Side-chain changes in an antibody Fv modelled against ferrous iron transport protein A

The starting design was an antibody Fv that sat across an exposed loop of its target, ferrous iron transport protein A from Pseudomonadaceae, with VL toward the neighbouring strands and VH toward the helices. All structures and binding outcomes here were predicted by computer, and none was measured.

Target sequence: MHDLQAQRRYRIAGYRPGIGAAFRQRLFSMGLLPGAELQVRRVAPLGDPVQVDTRQCSLVLRRRDLAFLQLTPQD

Starting design: VH: EVQLVESGGGLVQPGRSLTLSCGASGFTFSDSDMHWVRQAPGKGLEWVSGIYAYTNKAGYADSVKGRFIISRDNAKNSLYLHMRSLTAEDTALYYCAKDEYELGQEGLTLAYWGQGTLVTVSS VL: QSVLTQPPSVSAAPGQKVAISCSGSTSNTGIMAFSWYQQFPGTAPKLLLYDNNKRPSGIPDRFSGSKSGTSATLGITGLQTGDEAVYFCSTFDFDLSTLLFGGGTKLTVL

Folding the sequences together gives this model.
């Protein structure tokens, strides 16, 4: 999580254990599901929150939300 | 039963230092973002400082940057505000406040507040 | 530096409705959702609305909110004398990582 960098793309490899069904469904509806890409657009100066883009939309997320995502950097 | 109890306020001369404390209970303190907010007599609310649990970084309002330091002791469930170089403009009731987080929330909220501790800076 | 501007006071009769505006001075105040706080004399502020229009448990649905660009509005219907308080808007300035409060609006119910 310390490695989230502005202007970088990430693929969601999966959800981490302990994620609840309701939250998983919310992430799915936002386009944040395994196999999808997100781009970190900006990180606030103190590291939280983070502005991300998906294919469907632009979102502001907390690092706590992102911690449930297994993220793989894309190049 | 979230409880926040501030202490350490008092009358202090300009140029002096003071440390405020906030004792917390009823929640997992180490997982919570915590803030100090002040209110000068008869005035509005001014955010002073916050400390973020996930990043362990601190932010400050311009009016206090370089003079105030926020810190936390997770073992004691305590939040501190170390105030240096105090001026009359720092006279205020200082609140300890807890950030509340709901998954997918798009803003920051201060859902729980203490009753405040009064700091008076006067010659 | 971003500021949130609110009218200093508003008033209306019991049973009526009011809207309290909150205007951000820069685009930074349009990035994050707004919260609203209610403060009675001699007491700590209380969270009234979060995420622009969501009510915590115990807040009646006659309190509502909206956001348009860099501005937010608190609506109160069916005014009661117990609604007399100061109302503050708040939002996070993303680029500065600072929390902002408006100057507060004193509601008088007469």
């Amino acid at each position: 999580m310390h490695d989230l960098q502005a202007q970088r793309r990430y693929r969601i490899a999966g959800y981490r254990p302990g994620i609840g069904a309701a939250f998983r469904q919310r992430l799915f509806s936002m386009g944040l599901l395994p196999g999808a890409e997100l781009q970190v657009r900006r990180v606030a100066p103190l590291g939280d929150p983070v502005q991300v883009d998906t294919r469907q939309c632009s979102l502001v997320l907390r690092r706590r939300d992102l911690a449930f995502l297994q993220l793989t950097p894309q190049d | 039963e979230v409880q926040l109890v501030e202490s350490g306020g008092g009358l202090v001369q300009p140029g002096r230092s003071l440390t405020l404390s906030c004792g917390a209970s009823g929640f997992t303190f180490s997982d919570s973002d915590m803030h100090w907010v002040r209110q000068a007599p008869g005035k509005g609310l001014e955010w002073v400082s916050g400390i973020y649990a996930y990043t362990n970084k601190a932010g400050y309002a311009d009016s206090v940057k370089g003079r105030f330091i926020i810190s936390r002791d997770n073992a004691k469930n305590s939040l501190y505000l170390h105030m240096r170089s105090l001026t009359a403009e720092d006279t205020a009731l200082y609140y300890c406040a807890k950030d509340e987080y709901e998954l997918g929330q798009e803003g920051l909220t201060l859902a729980y507040w203490g009753q405040g501790t009064l700091v008076t800076v006067s010659s | 530096q971003s500021v949130l501007t609110q009218p200093p006071s508003v008033s209306a009769a019991p049973g009526q409705k009011v809207a309290i505006s909150c205007s951000g001075s820069t685009s930074n105040t349009g990035i994050m959702a707004f919260s609203w706080y209610q403060q009675f004399p001699g007491t700590a502020p209380k969270l009234l609305l979060y995420d622009n229009n969501k009510r915590p448990s115990g807040i009646p649905d006659r309190f509502s909110g909206s956001k348009s660009g860099t501005s937010a509005t608190l609506g109160i219907t069916g005014l009661q004398t117990g609604d007399e308080a100061v109302y503050f808007c708040s939002t996070f300035d993303f680029d500065l990582s600072t929390l902002l409060f408006g100057g507060g609006t004193k509601l008088t119910v007469l």

Numbering is sequential along each chain, and binder residues are marked VH or VL. VL F94 lay across target R42, V43, A44, P49, V50 and Q51, while VH Y52, VH T55, VH K57 and VL S97 surrounded target L46. VH D33 formed salt bridges with target R62 and R64, and VL D95 with R42. Each round began from the best design so far, called the working design, and was compared with it.

Round 1. VH D99→N + VL I31→M altered residues that only grazed the target, the aspartate at R62 and the isoleucine at R42 and V60. Predicted binding was about the same, and the working design stayed. Both replacements remained peripheral, with methionine also brushing target Q51, which probably left little to gain or lose.

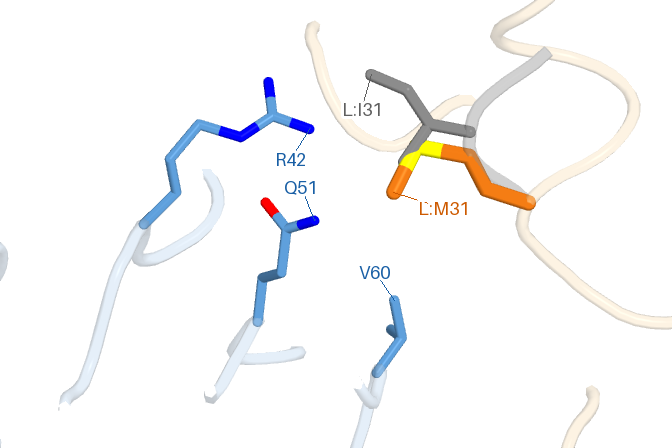
VL I31→M near target R42, Q51 and V60, with the old side chain gray, the new one orange and target residues blue. Throughout, dashed lines are the polar contacts of just the one model drawn; the discussion ignores those that don't recur across predictions.

Round 2. VL I31→P + VL F94→T replaced the same isoleucine and the phenylalanine covering the target patch from R42 to Q51. The variant was less likely to bind, by the model, and was dropped. It could not be placed reliably on the target. Threonine may have been too small to cover the patch, although proline could also have distorted CDR-L1.

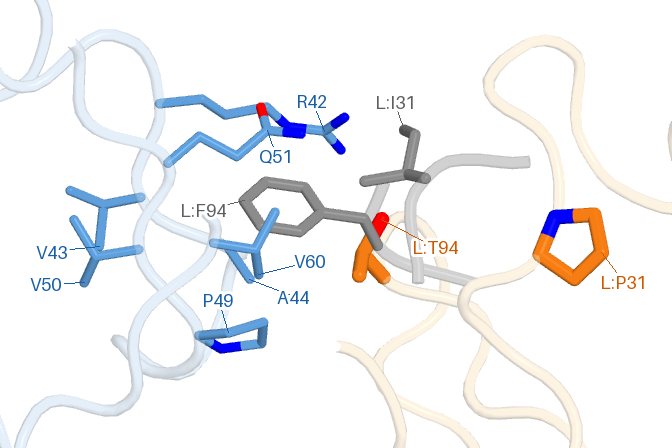
VL F94→T + VL I31→P, with target R42, V43, A44, P49, V50, Q51 and V60.

Round 3. VH A58→V + VH L103→V changed an alanine at the edge of target L46 and a leucine resting against target F23 and F68. Expected affinity hardly moved, so neither was kept. The shorter VH V103 reached F23 but not F68, while VH Y54 gained contact with target R64. Full coverage of the aromatic pair seemed dispensable.

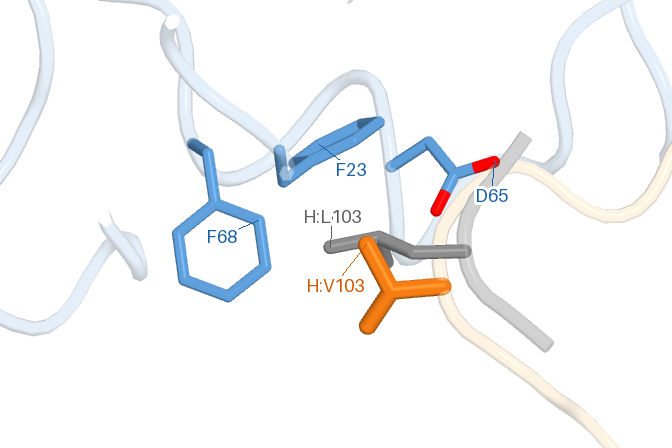
VH L103→V beside target F23, D65 and F68.

Round 4. VH Y54→V + VH A58→I + VL F94→R replaced the tyrosine against target M1 and R63, the alanine near L46 and the phenylalanine over P49 and its neighbours. The combination was expected to reduce affinity sharply and was discarded. The model found no dependable binding position. Arginine would bring positive charge to a largely nonpolar patch beside target R42, a plausible cause, though the VH changes may have contributed.

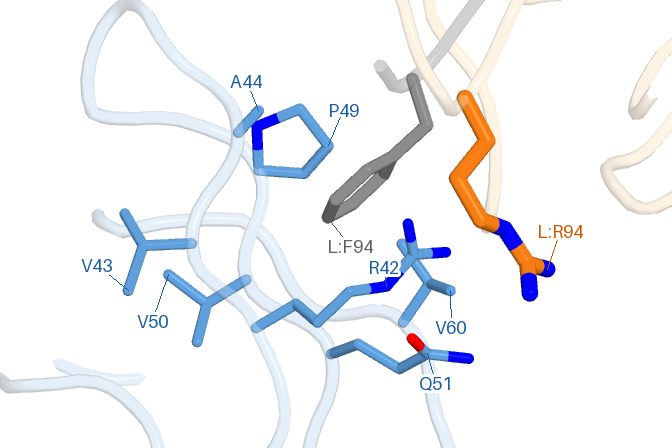
VL F94→R, with the variant laid onto the earlier design's pose, near target R42, V43, A44, P49, V50 and Q51.

Round 5. VH Y52→R + VH G59→P + VH Y101→M altered two neighbours of target L46 and a tyrosine that lay against R62, R64 and D65 and hydrogen-bonded to D65. By the model, binding was about as likely as before, and the working design stood. The Fv shifted: VH R52 paired with target D3 but approached the like-charged R63, VH P59 met P45 and L46, and VH M101 lay against R62 and R63. VH D33 traded target R62 and R64 for R63, and VH D99 paired with R62. Gains and losses apparently balanced.

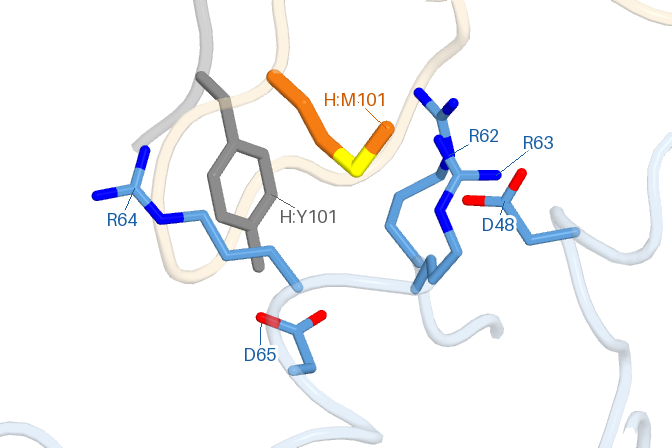
VH Y101→M among target D48, R62, R63, R64 and D65.

Round 6. VH L103→P + VL A33→G changed the leucine on target F23 and F68 and an alanine with no stable target contact. The prediction was essentially unchanged, and the pair was set aside. Proline touched F23 without F68, as valine had, and glycine stayed out of contact. New contacts from VH Y54 to target R64 and VH D99 to R62 brought no evident net benefit.

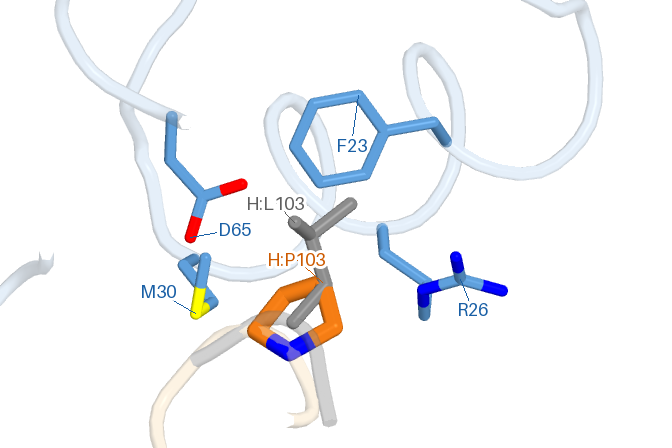
VH L103→P, with the old binder laid onto the new pose, near target F23, R26, M30 and D65.

Round 7. VH L103→P + VH L108→I paired the same substitution at target F23 and F68 with a change to a leucine skimming R62. This variant was more likely to bind, by the model, and became the working design. Proline now met both phenylalanines, while isoleucine remained marginal. The pair may have shaped CDR-H3 favorably, but round 6 argued against crediting proline alone.

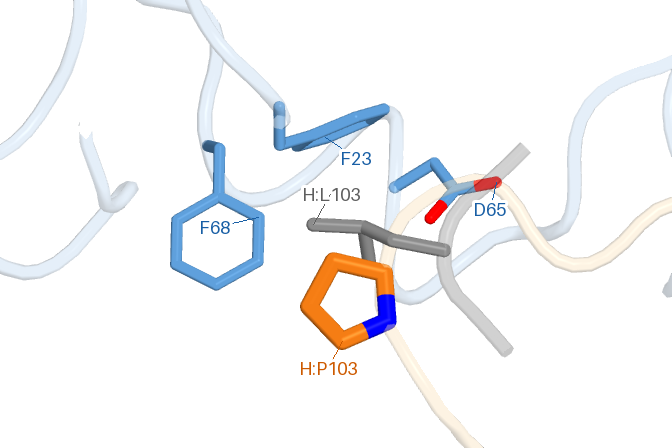
VH L103→P with target F23, D65 and F68.

Round 8. VH A58→S + VH E106→Q + VL T29→I involved the alanine bordering target L46 and two residues lacking any persistent target contact. Together they were expected to enhance affinity, and all were carried forward. VH Q106 hydrogen-bonded to the backbone of target V60, while the other two gained no contacts. VH D33 no longer crowded target D48, although VH Y101 lost a bond to the D65 backbone. Unlike glutamate, glutamine can donate a hydrogen bond, which offered a possible explanation.

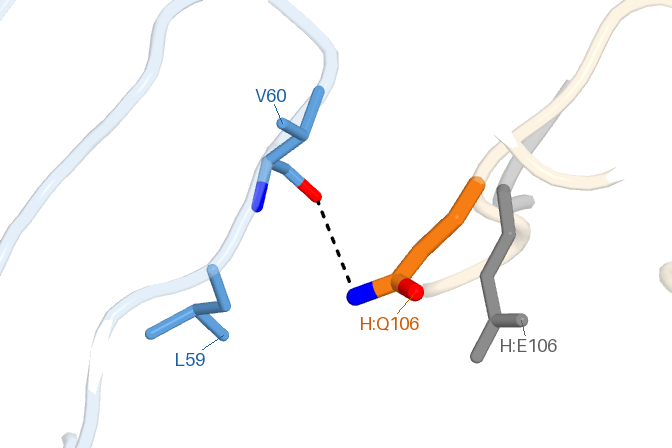
VH E106→Q beside target L59 and V60.

Round 9. VH A53→V + VH Y54→E + VL L96→T replaced an alanine grazing target R64, a tyrosine by then against R63 and R64, and a leucine with no lasting contact. The model judged binding more likely, and the working design took all three. VH E54 formed a salt bridge with target R64 as VH D33 lost its own. VH V53 made no steady contact, VL T96 brushed target P45, and VH T55 and VH K57 regained their hold around L46. An acid plausibly suited this arginine-rich edge, though its effect was not isolated.

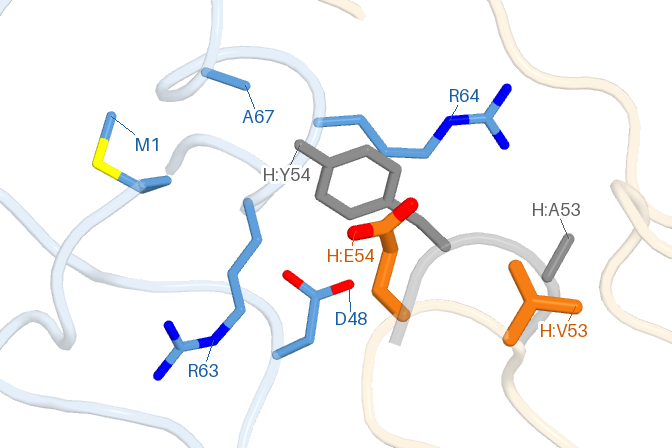
VH Y54→E + VH A53→V, with target M1, D48, R63, R64 and A67.

Round 10. VH Q105→S + VL S97→F changed a glutamine lightly touching target R26, R62 and D65 and a serine that lay against P45 and L46 and hydrogen-bonded to the L46 backbone. The variant was far less likely to bind, by the model, and was rejected. VH S105 stayed peripheral. VL F97 rested on target A44 and P45 without the hydrogen bond, VH T55 lost its bond to L46, and VH E54 left R64. The bulky ring may have unseated the target loop.

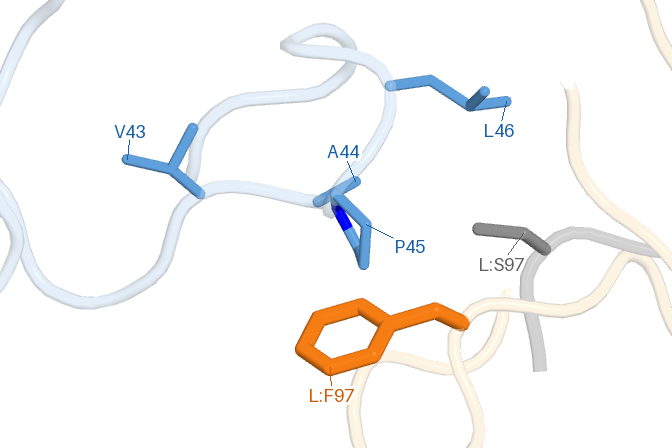
VL S97→F beside target V43, A44, P45 and L46.

Round 11. VH D31→G + VL S97→D altered an aspartate at the fringe of target R64 and the serine bonded to L46. The pair was expected to reduce affinity and was not retained. VL D97 preserved the serine's contacts, hydrogen bond included, and VH G31 still grazed target R64, but VH E54 lost its salt bridge there. Weaker attraction to R64, or the cost of a charge against nonpolar P45 and L46, could have been responsible.

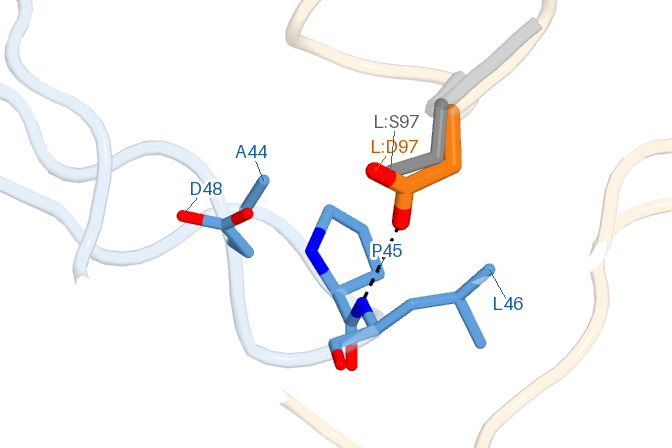
VL S97→D near target A44, P45, L46 and D48.

Round 12. VL I31→L + VL F92→L exchanged the isoleucine skimming target R42, Q51 and V60 and a phenylalanine against P49. These changes were expected to enhance affinity and entered the working design. VL L31 settled onto target V60 and VL L92 kept P49, while VH E54 reached R63 and VH D33 again neared D48. A closer nonpolar fit was the likely benefit, though neither leucine was tested alone.

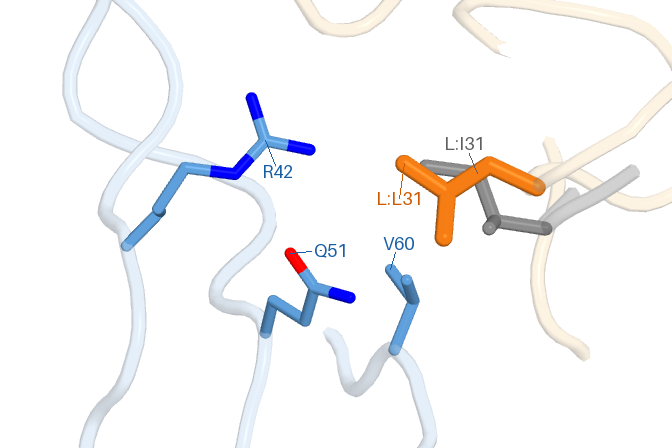
VL I31→L with target R42, Q51 and V60.

Round 13. VH G107→Y + VL L31→S + VL S97→Y replaced a glycine just reaching target R62, the leucine on V60 and the serine at L46. Binding became much less likely, by the model, so the working design was kept. VH Y107 hydrogen-bonded to target D48, and both tyrosines met P49. However, VL S31 only brushed target V60, and neither VL Y97 nor VH T55 bonded to the L46 backbone. The added bulk apparently did not make up for the lost fit.

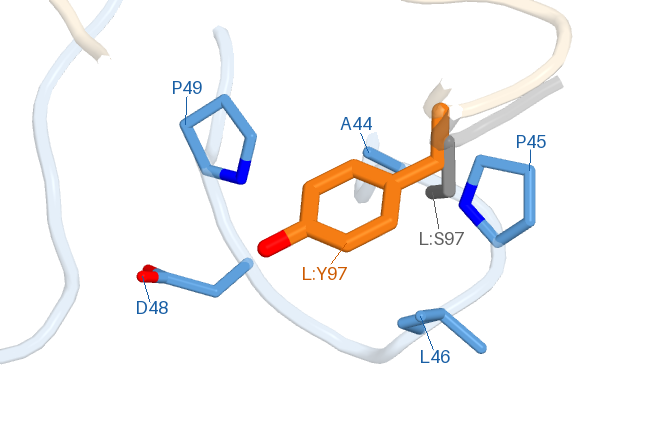
VL S97→Y among target A44, P45, L46, D48 and P49.

Round 14. VL L31→K + VL S97→A again changed the residues at target V60 and L46. Expected affinity fell, and both were discarded. Lysine kept V60 and hydrogen-bonded to target Q51, but sat near the positive R42. Alanine still touched target P45 and L46 but had no hydroxyl for the backbone bond, and VL F94 lost target V50. Either repulsion or the missing bond could have explained the decline.

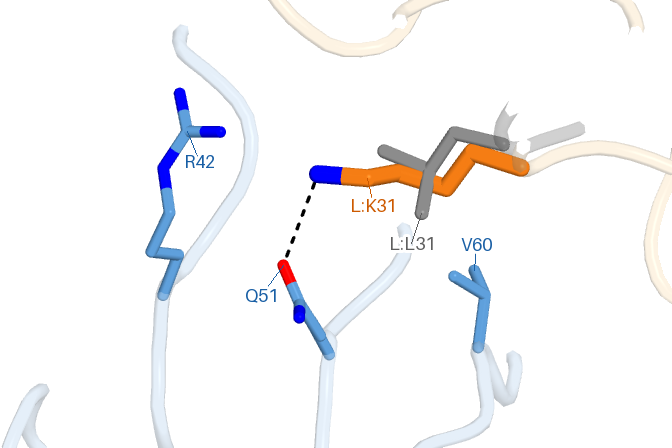
VL L31→K near target R42, Q51 and V60.

Round 15. VH D31→W + VL L31→I changed an aspartate whose backbone by then hydrogen-bonded to target R64, and the leucine on V60. The model saw little difference, and the working design remained. Tryptophan kept the bond, which needed no particular side chain. Isoleucine lay against target Q51 and V60, while VH Q106 lost its bond to V60. The result suggested that leucine and the glutamine's bond were each dispensable.

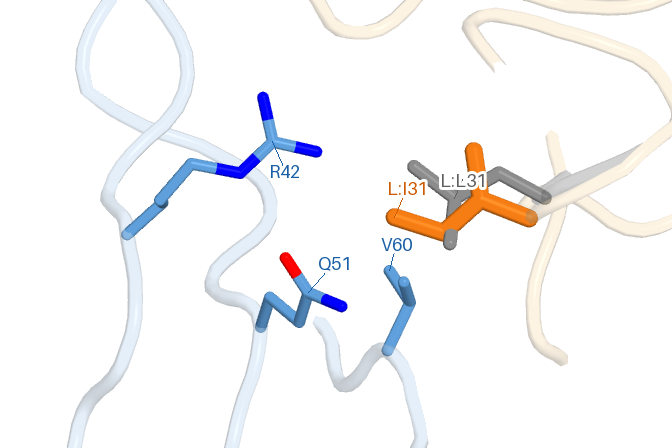
VL L31→I beside target R42, Q51 and V60.

The best design came from round 12. It carried VH A53→V + Y54→E + A58→S + L103→P + E106→Q + L108→I and VL T29→I + I31→L + F92→L + L96→T. It was far more likely to bind than the start, by the model, and its interface was predicted with confidence.

Final design: VH: EVQLVESGGGLVQPGRSLTLSCGASGFTFSDSDMHWVRQAPGKGLEWVSGIYVETNKSGYADSVKGRFIISRDNAKNSLYLHMRSLTAEDTALYYCAKDEYEPGQQGITLAYWGQGTLVTVSS VL: QSVLTQPPSVSAAPGQKVAISCSGSTSNIGLMAFSWYQQFPGTAPKLLLYDNNKRPSGIPDRFSGSKSGTSATLGITGLQTGDEAVYFCSTLDFDTSTLLFGGGTKLTVL

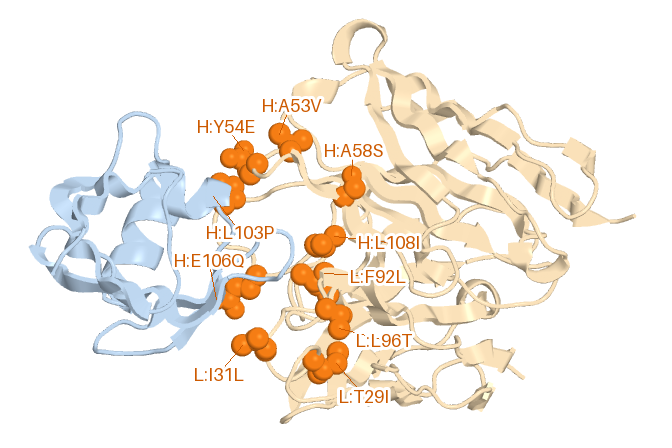
The whole final complex, with the target pale blue, the binder pale orange and side chains differing from the start shown as orange spheres.

The predictions favored a close fit around the target's A44–P49 loop, with the caution that no change was tested singly. They favored a broad nonpolar ring at VL 94, aliphatic side chains at VL 31 and VL 92 against target V60 and P49, and small hydroxyl residues at VL 97 and VH 55 bonding to the L46 backbone. On the helical side, the best design placed a compact nonpolar residue at VH 103 against target F23, and bonded to D65 through VH Y101 and VH G104. The target's arginines suited acids: VH D33 and VH D99 at R62, VL D95 at R42, and VH E54 beside R63 and R64, although its salt bridge did not persist. The predictions argued against positive charge near target R42, against replacing VL F94 with a small or charged residue, and against exchanging VL S97 for an aromatic, an acid or alanine.